Interviewer: What is the target, and where does the binder sit?

Designer: It is XerD, a tyrosine recombinase from Pseudomonadota. A 79-residue helical minibinder lies across a largely hydrophobic surface of its helices and loops, with lysines at one end and histidines toward the other. All structures and binding outcomes here are computed, not measured.

Interviewer: The target sequence is: MQALDESSNPHVKLITKVALATGGRWGECEGLKTQQVRAGRVQFAQTKSKKTRAVPISQELADAIEAHATTRPKDTDRLFDSSYGAFLKALERAGLPLPEGQASHVLRHTFASHFMINGGNILTLQRVLGHASLTMTMRYAHLAPDHMQEVLALNPLANPGRKSVGSSKKKAPNQKS

The starting binder is: MDIFEKFYKKARELFDKAKAKGLTSAEAVQEARKEFQKKYLPEFVAKLRSLSGSDDKDEMKEIIVISFAAYLLLLLLDD

In silico complex, binder last:
């Protein structure tokens, strides 16, 4: 029988990092098996829909997961022990209570919001979150920055030598080009 | 600089400030959260609204509060 409080900090830490890095729901991340994390990717297991997805992760996170995996008992292929209760207790101790069941929504919502506000592609977000239809993902679409100025750079008449630079801003032209 | 990078930097700054006072990590998270909400939340709400396609103030506030809490949680778990 696993003691929730005594063994869960390394599990909670990594599960939280995986959820924030990939948009995975808590249960998907907690349930990861060692073979689901390889080649710099996390592969989330199929549901009844048989939908699978592989989300790239940083080398730093991949290394941390690999190191953690070497500590696992030989009679399981699970990366993590069940840790949701310990996660909730950590939030409570820190004064950061989340409603029960909201941790998957909160961490995943943080990922999706961050992704879109930083200019991420909505179709990529759909694939990362594993949404069966774009309608499910469209709740985040309104967070996207205004991309209308891209028309100046991405049209067939754009000067191939023109450069977009972050530190040396180009003003919108008053004329058509 | 990425606005969420600014969130993380502020979370780290306030957490480290509280730790320098001798607070435990859990106390430091609570102190950092309170100080952020009291002193910096309106600034970050305004900035996020100016960058996003949404001008829903309550939604932007929720995103910021939750993101800040997630960063503080990571700081707690790393300590």

First comes F4->L + L77->Y. Binder F4 touches target H114, I117 and N118, while L77, on helix 3, meets target V12, K13 and T16. Does this give the target a stronger partner?

Designer: No, a far weaker one is predicted, so the start remains our reference, the best design so far. L4 keeps only target H114, and Y77 trades target T16 for N9 and A90. Lost coverage or awkward tyrosine bulk could be responsible.

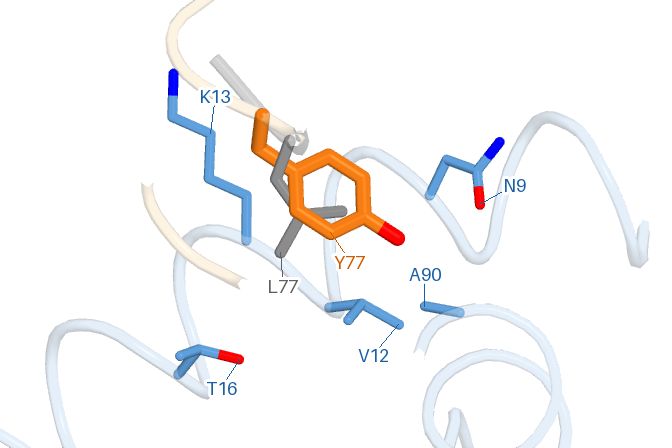
L77->Y, with the old side chain gray, the new one orange, and target N9, V12, K13, T16 and A90 blue. Dashes in these pictures mark polar contacts in a single prediction; only those that persist from model to model count as bonds in the text.

Interviewer: In Q30->R + L76->Y, Q30 on helix 2 hydrogen-bonds to the target's R93 backbone and touches A94 and G95; L76 grazes target A90 and A94. Is affinity left intact?

Designer: Predicted affinity actually increases, making this the reference. Both new side chains only brush target R93, so the contacts don't explain the gain.

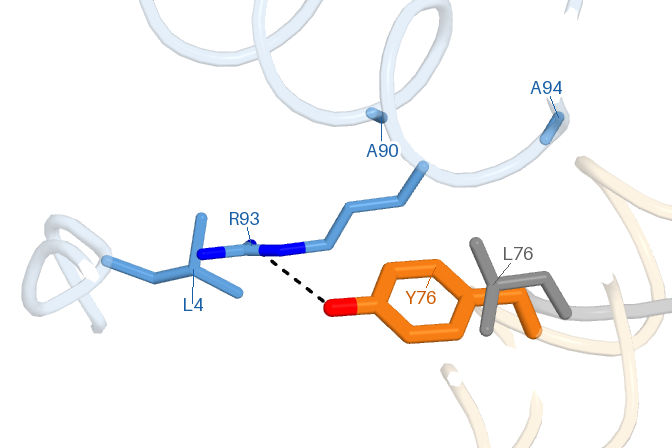
L76->Y beside target L4, A90, R93 and A94.

Interviewer: Is the binder improved by V29->S + L51->K? On helix 2, V29 rests against target A94 and L51 skims target P145.

Designer: It appears so in the predictions, and both carry forward. S29 hydrogen-bonds to the target's A94 backbone, and K51 reaches target I117 and N118. A small residue may fit better against that backbone, while lysine's long stem may cover the isoleucine.

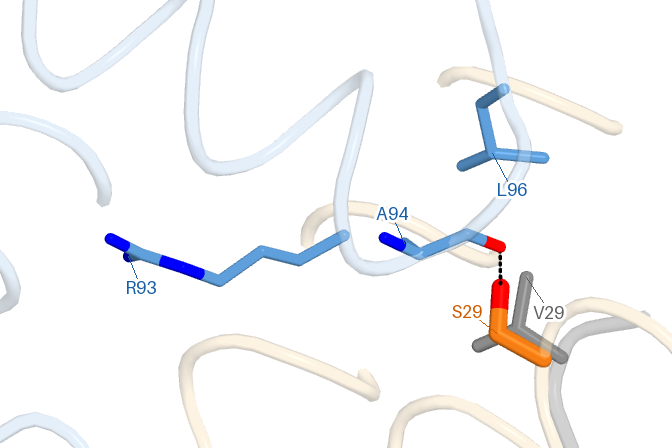
V29->S beside target R93, A94 and L96.

Interviewer: Take D2->T + S52->T + A70->V. Loop residue D2 has no steady contact, S52 hydrogen-bonds to the target's L143 backbone, and A70 touches target L20. A gain or a loss?

Designer: A predicted gain, and the new reference. T2 grazes target N118, T52 rests on L143, and V70 spans target L20 and L107. Fuller hydrophobic packing may outweigh the backbone hydrogen bonds that binder G53 and S54 lose, though no substitution can be credited alone.

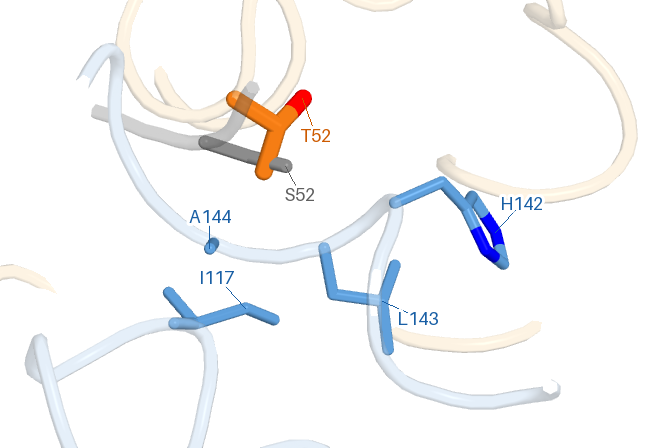
S52->T beside target I117, H142, L143 and A144.

Interviewer: Now R30 contacts target G95, T52 meets target L143, and Y76 covers target S7, A90 and A94. Does R30->K + T52->V + Y76->F make a stronger partner?

Designer: No, a far weaker one is expected. The variant cannot be placed reliably on the target, so there are no contacts to explain why such conservative changes cost so much.

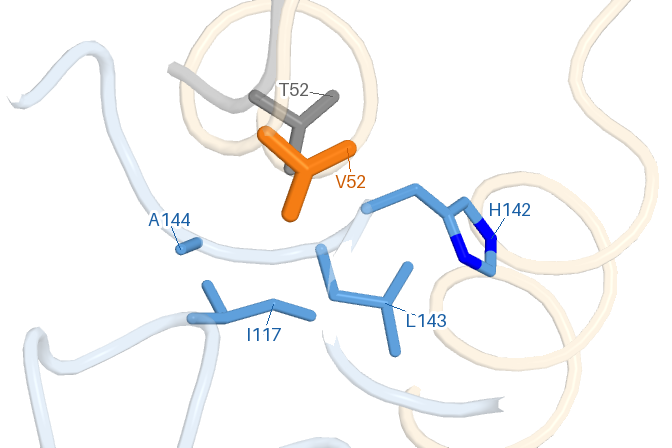
T52->V, with the variant laid onto the earlier design's pose, beside target I117, H142, L143 and A144.

Interviewer: Does K39->R + I66->Y + L74->V preserve affinity? K39 has no steady contact, I66 skims target V106 and T110, and L74 touches target L20.

Designer: Yes, predicted affinity is intact, and the reference stays. R39 remains unengaged, Y66 lies against target P99 and V106, and V74 only brushes target K17 and L20. Added packing at one spot may offset looser packing at the other.

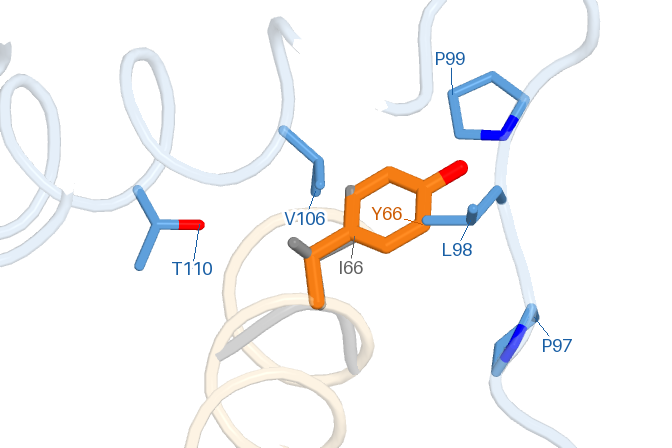
I66->Y beside target P97, L98, P99, V106 and T110.

Interviewer: I66->Y + S67->D replaces that same lightly engaged isoleucine and its helix 3 neighbour, which hydrogen-bonds to target H114. Is the binder improved?

Designer: It appears not; modelled binding worsens. Y66 again meets target P99 and V106, and D67 still bonds to H114. Since the previous round tolerates Y66, suspicion falls on aspartate, whose charge may be costly to bury.

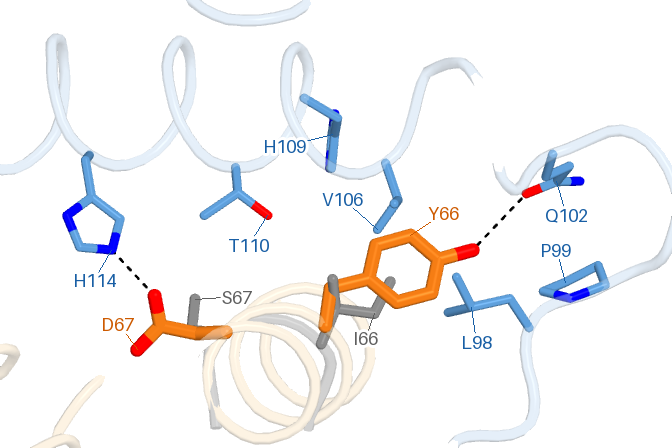
I66->Y + S67->D beside target L98, P99, Q102, V106, H109, T110 and H114.

Interviewer: Would T52->V + A69->R be a gain or a loss? T52 sits against target L143, and A69 against target L96.

Designer: Neither one, as computed, so it isn't kept. V52 adds target I117, while R69 retains L96 and hydrogen-bonds to the target's P97 backbone. The threonine hydroxyl seems dispensable here.

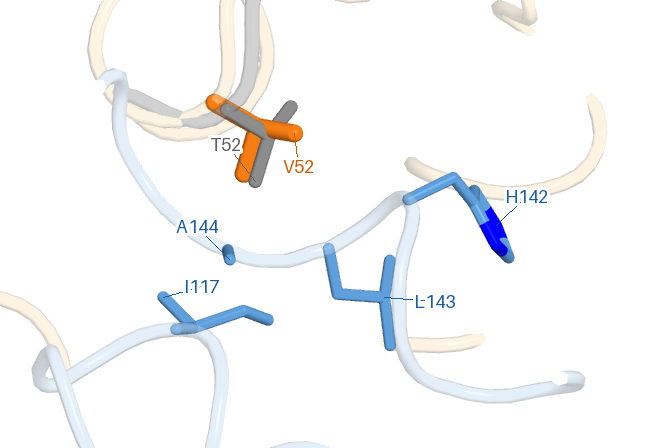
T52->V beside target I117, H142, L143 and A144.

Interviewer: S29 bonds to the target's A94 backbone, and L48, also on helix 2, touches target I117. Could you check whether S29->N + L48->K makes a stronger partner?

Designer: The prediction is a much weaker one. Both new residues only graze those partners, the hydrogen bond disappears, and binder K51 also leaves I117. Asparagine may be too large, and lysine may be a poor replacement for leucine's hydrophobic cover.

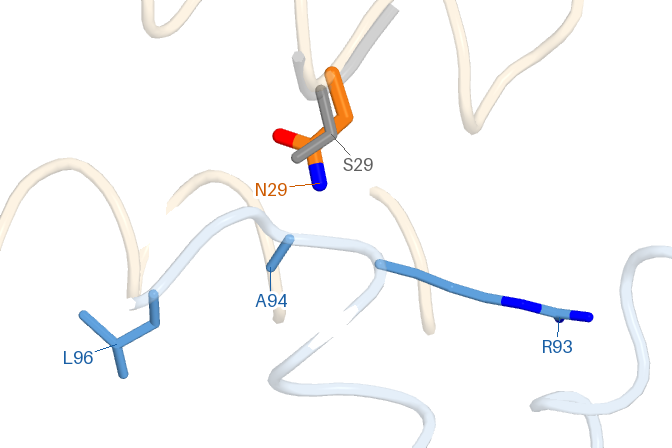
S29->N beside target R93, A94 and L96.

Interviewer: Does affinity survive F4->L + I63->E? F4, on helix 1, covers target H114, I117 and N118, and I63 touches target I117 and L143.

Designer: Yes, computed affinity holds, leaving the reference unchanged. L4 keeps H114 and I117. E63 retains L143 and hydrogen-bonds to target H109 and S113, which may compensate for enclosing a charge. This hints that L77->Y is the larger problem in the first round, though the backgrounds differ.

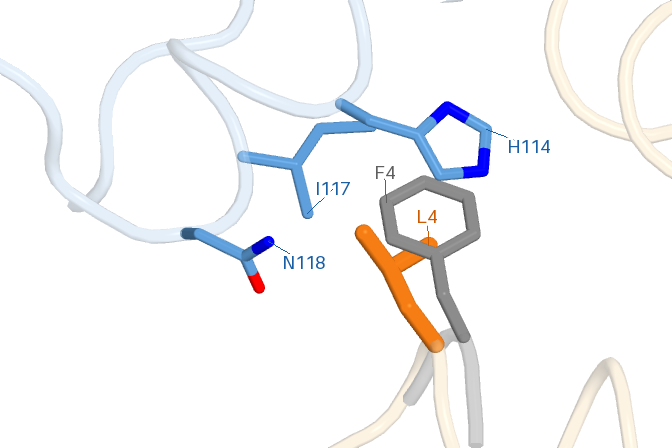
F4->L beside target H114, I117 and N118.

Interviewer: Is A26->S + I66->Y + F68->L an improvement? A26 brushes target R93 and A94, I66 skims target V106 and T110, and F68 has no steady partner.

Designer: It appears not; predicted binding hardly changes. S26 hydrogen-bonds to the R93 backbone, Y66 meets target L98 and V106, and L68 stays unengaged. Binder L73 and L74 lose target L96 and L20 respectively, perhaps cancelling those additions.

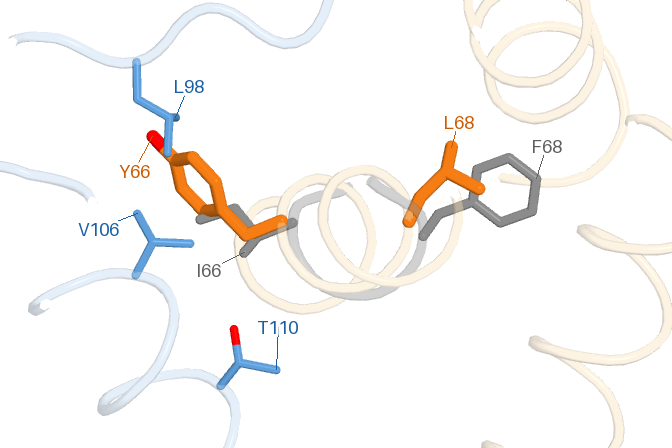
I66->Y + F68->L with target L98, V106 and T110.

Interviewer: On helix 3, E59 both lies against target H142 and hydrogen-bonds to it, while L74 meets target L20. Is E59->N + L74->I a gain or a loss?

Designer: A predicted loss. N59 keeps the bond but not the packing, I74 still meets L20, and binder S67 loses its bond to target H114. The shorter asparagine may cover the histidine less well, though isoleucine's branching could also matter.

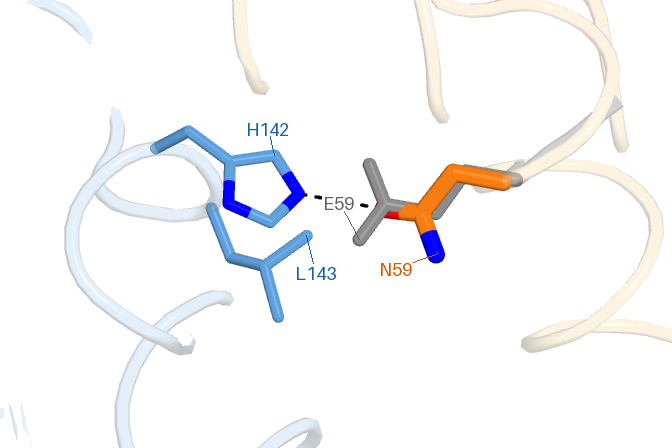
E59->N beside target H142 and L143.

Interviewer: Does F4->Y + S29->I + A69->Y offer a stronger partner? F4 covers target H114, I117 and N118, S29 bonds to target A94, and A69 touches target L96.

Designer: No, a weaker one, as modelled. Y4 keeps only H114. I29 touches A94 and L96 without the hydrogen bond, and Y69 adds target P97. Binder R30, S67 and L73 all lose contacts, suggesting that the added bulk disturbs the fit.

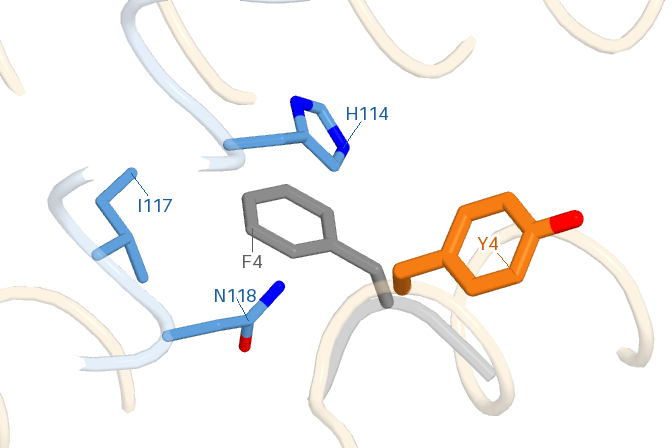
F4->Y beside target H114, I117 and N118.

Interviewer: S29->A + Y76->L removes the hydroxyl bonded to target A94 and the ring covering target S7, A90 and A94. Is affinity intact?

Designer: Yes, it is expected to be about the same, and the reference stands. Both new residues touch A94, although binder L72 and L73 lose target L96. Small size at position 29 may therefore matter more than the hydrogen bond.

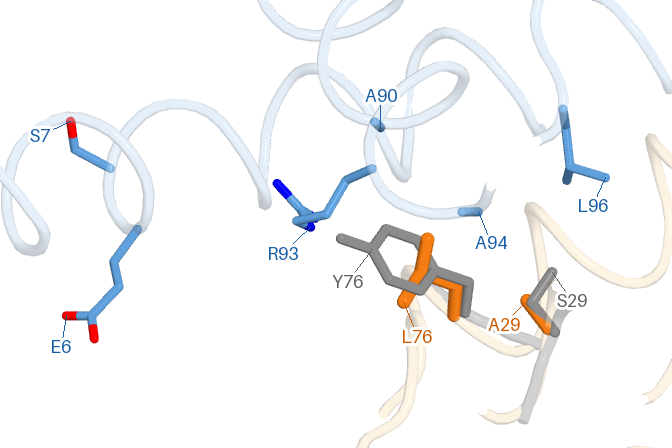
S29->A + Y76->L beside target E6, S7, A90, R93, A94 and L96.

Interviewer: Is the binder improved by M60->W + V70->S? On helix 3, M60 grazes target L143, and V70 sits against target L20 and L107.

Designer: It appears not; predicted binding worsens sharply. W60 reaches target I117 and L143, while binder K51 loses I117. S70 keeps L20 and hydrogen-bonds to target T110 but gives up L107. A hydroxyl may suit this leucine patch poorly, or tryptophan may crowd its neighbours.

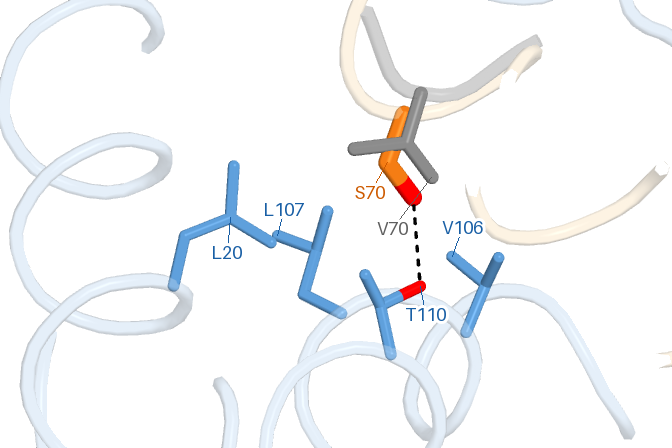
V70->S beside target L20, V106, L107 and T110.

Interviewer: R30 touches target G95, and E59 bonds to target H142. Would R30->I + E59->F help or hurt?

Designer: Neither, by prediction, so it isn't adopted. I30 keeps G95, and F59 spreads over target R139, Y140, H142 and L143. Broad aromatic contact may make up for the lost hydrogen bond.

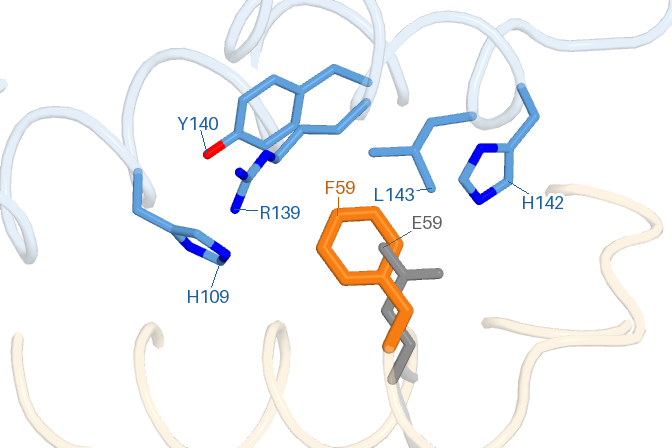
E59->F beside target H109, R139, Y140, H142 and L143.

Interviewer: Does the target get a stronger partner from I66->V + Y76->R? I66 skims target V106 and T110, and Y76 covers target S7, A90 and A94.

Designer: No, a weaker one is predicted. V66 touches target L96, and R76 lies against target R93. Repulsion between the arginines is a plausible cause, though it isn't isolated.

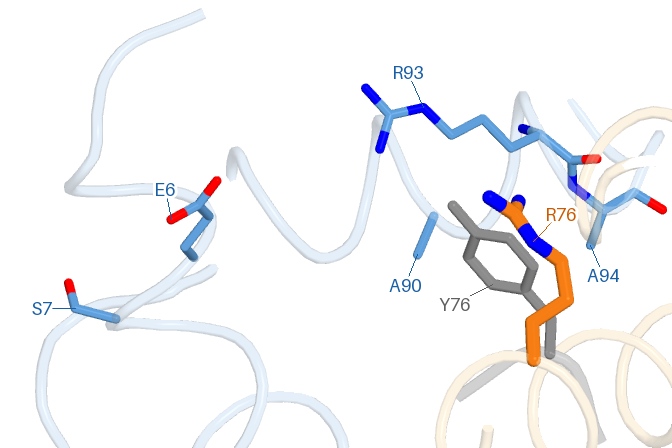
Y76->R beside target E6, S7, A90, R93 and A94.

Interviewer: S29->E + S67->N replaces the serines bonded to the target's A94 backbone and H114. Does affinity hold?

Designer: No, computed affinity drops steeply. E29 touches A94 without bonding, N67 only brushes target T110 and H114, and the binder shifts, losing contacts at R30, L72 and L73. Larger polar side chains may not fit where the serines do.

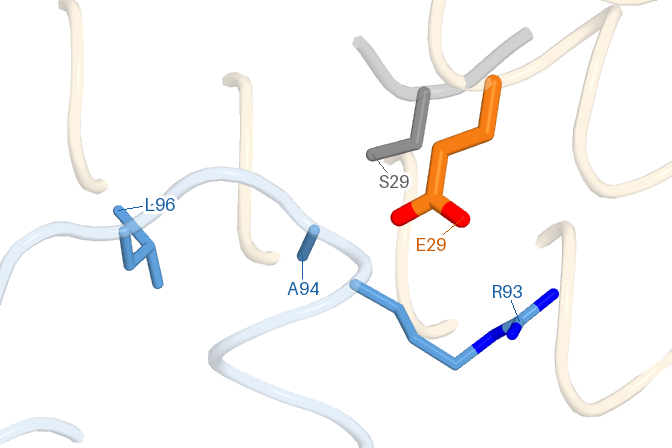
S29->E beside target R93, A94 and L96.

Interviewer: Which design is best overall?

Designer: The fourth round's, carrying D2->T + V29->S + Q30->R + L51->K + S52->T + A70->V + L76->Y. It is predicted to bind far better than the start, with a confidently modelled interface. Its sequence is: MTIFEKFYKKARELFDKAKAKGLTSAEASREARKEFQKKYLPEFVAKLRSKTGSDDKDEMKEIIVISFAVYLLLLYLDD

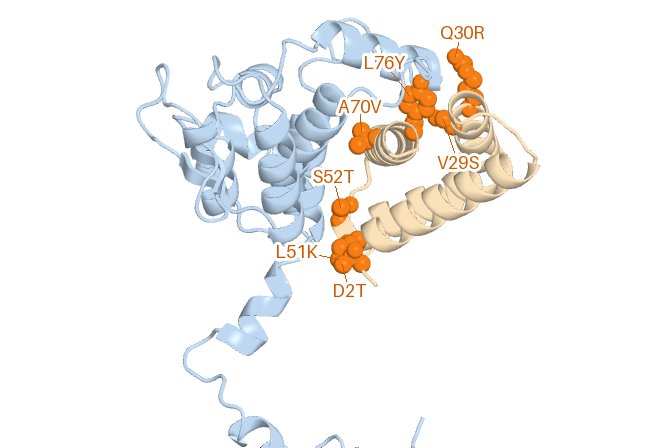
The whole final complex, with the target pale blue, the binder pale orange, and side chains that differ from the start as orange spheres.

Interviewer: What does this target want from a binder?

Designer: The predictions favor a hydrophobic face on helix 3: V70 against target L20 and L107, L73 against target F87, A90, L91 and L96, and L77 against target V12, K13 and T16. Beside these, binder D78 forms salt bridges with target K13 and K17.

Toward the other end, they favor nonpolar cover for target I117 and L143, supplied by binder F4, L48, T52, I63 and the stem of K51, although glutamate is tolerated at 63 when it finds hydrogen bonds. Serine suits binder position 67 beside target H114, glutamate or phenylalanine suits 59 beside target H142, and serine or alanine suits 29 beside target A94.

They disfavor designs with larger residues at binder position 29, charge at 48 or 67, serine at 70, tyrosine at 77, or arginine at 76 near target R93. Because the substitutions come in groups, each of these preferences remains an inference.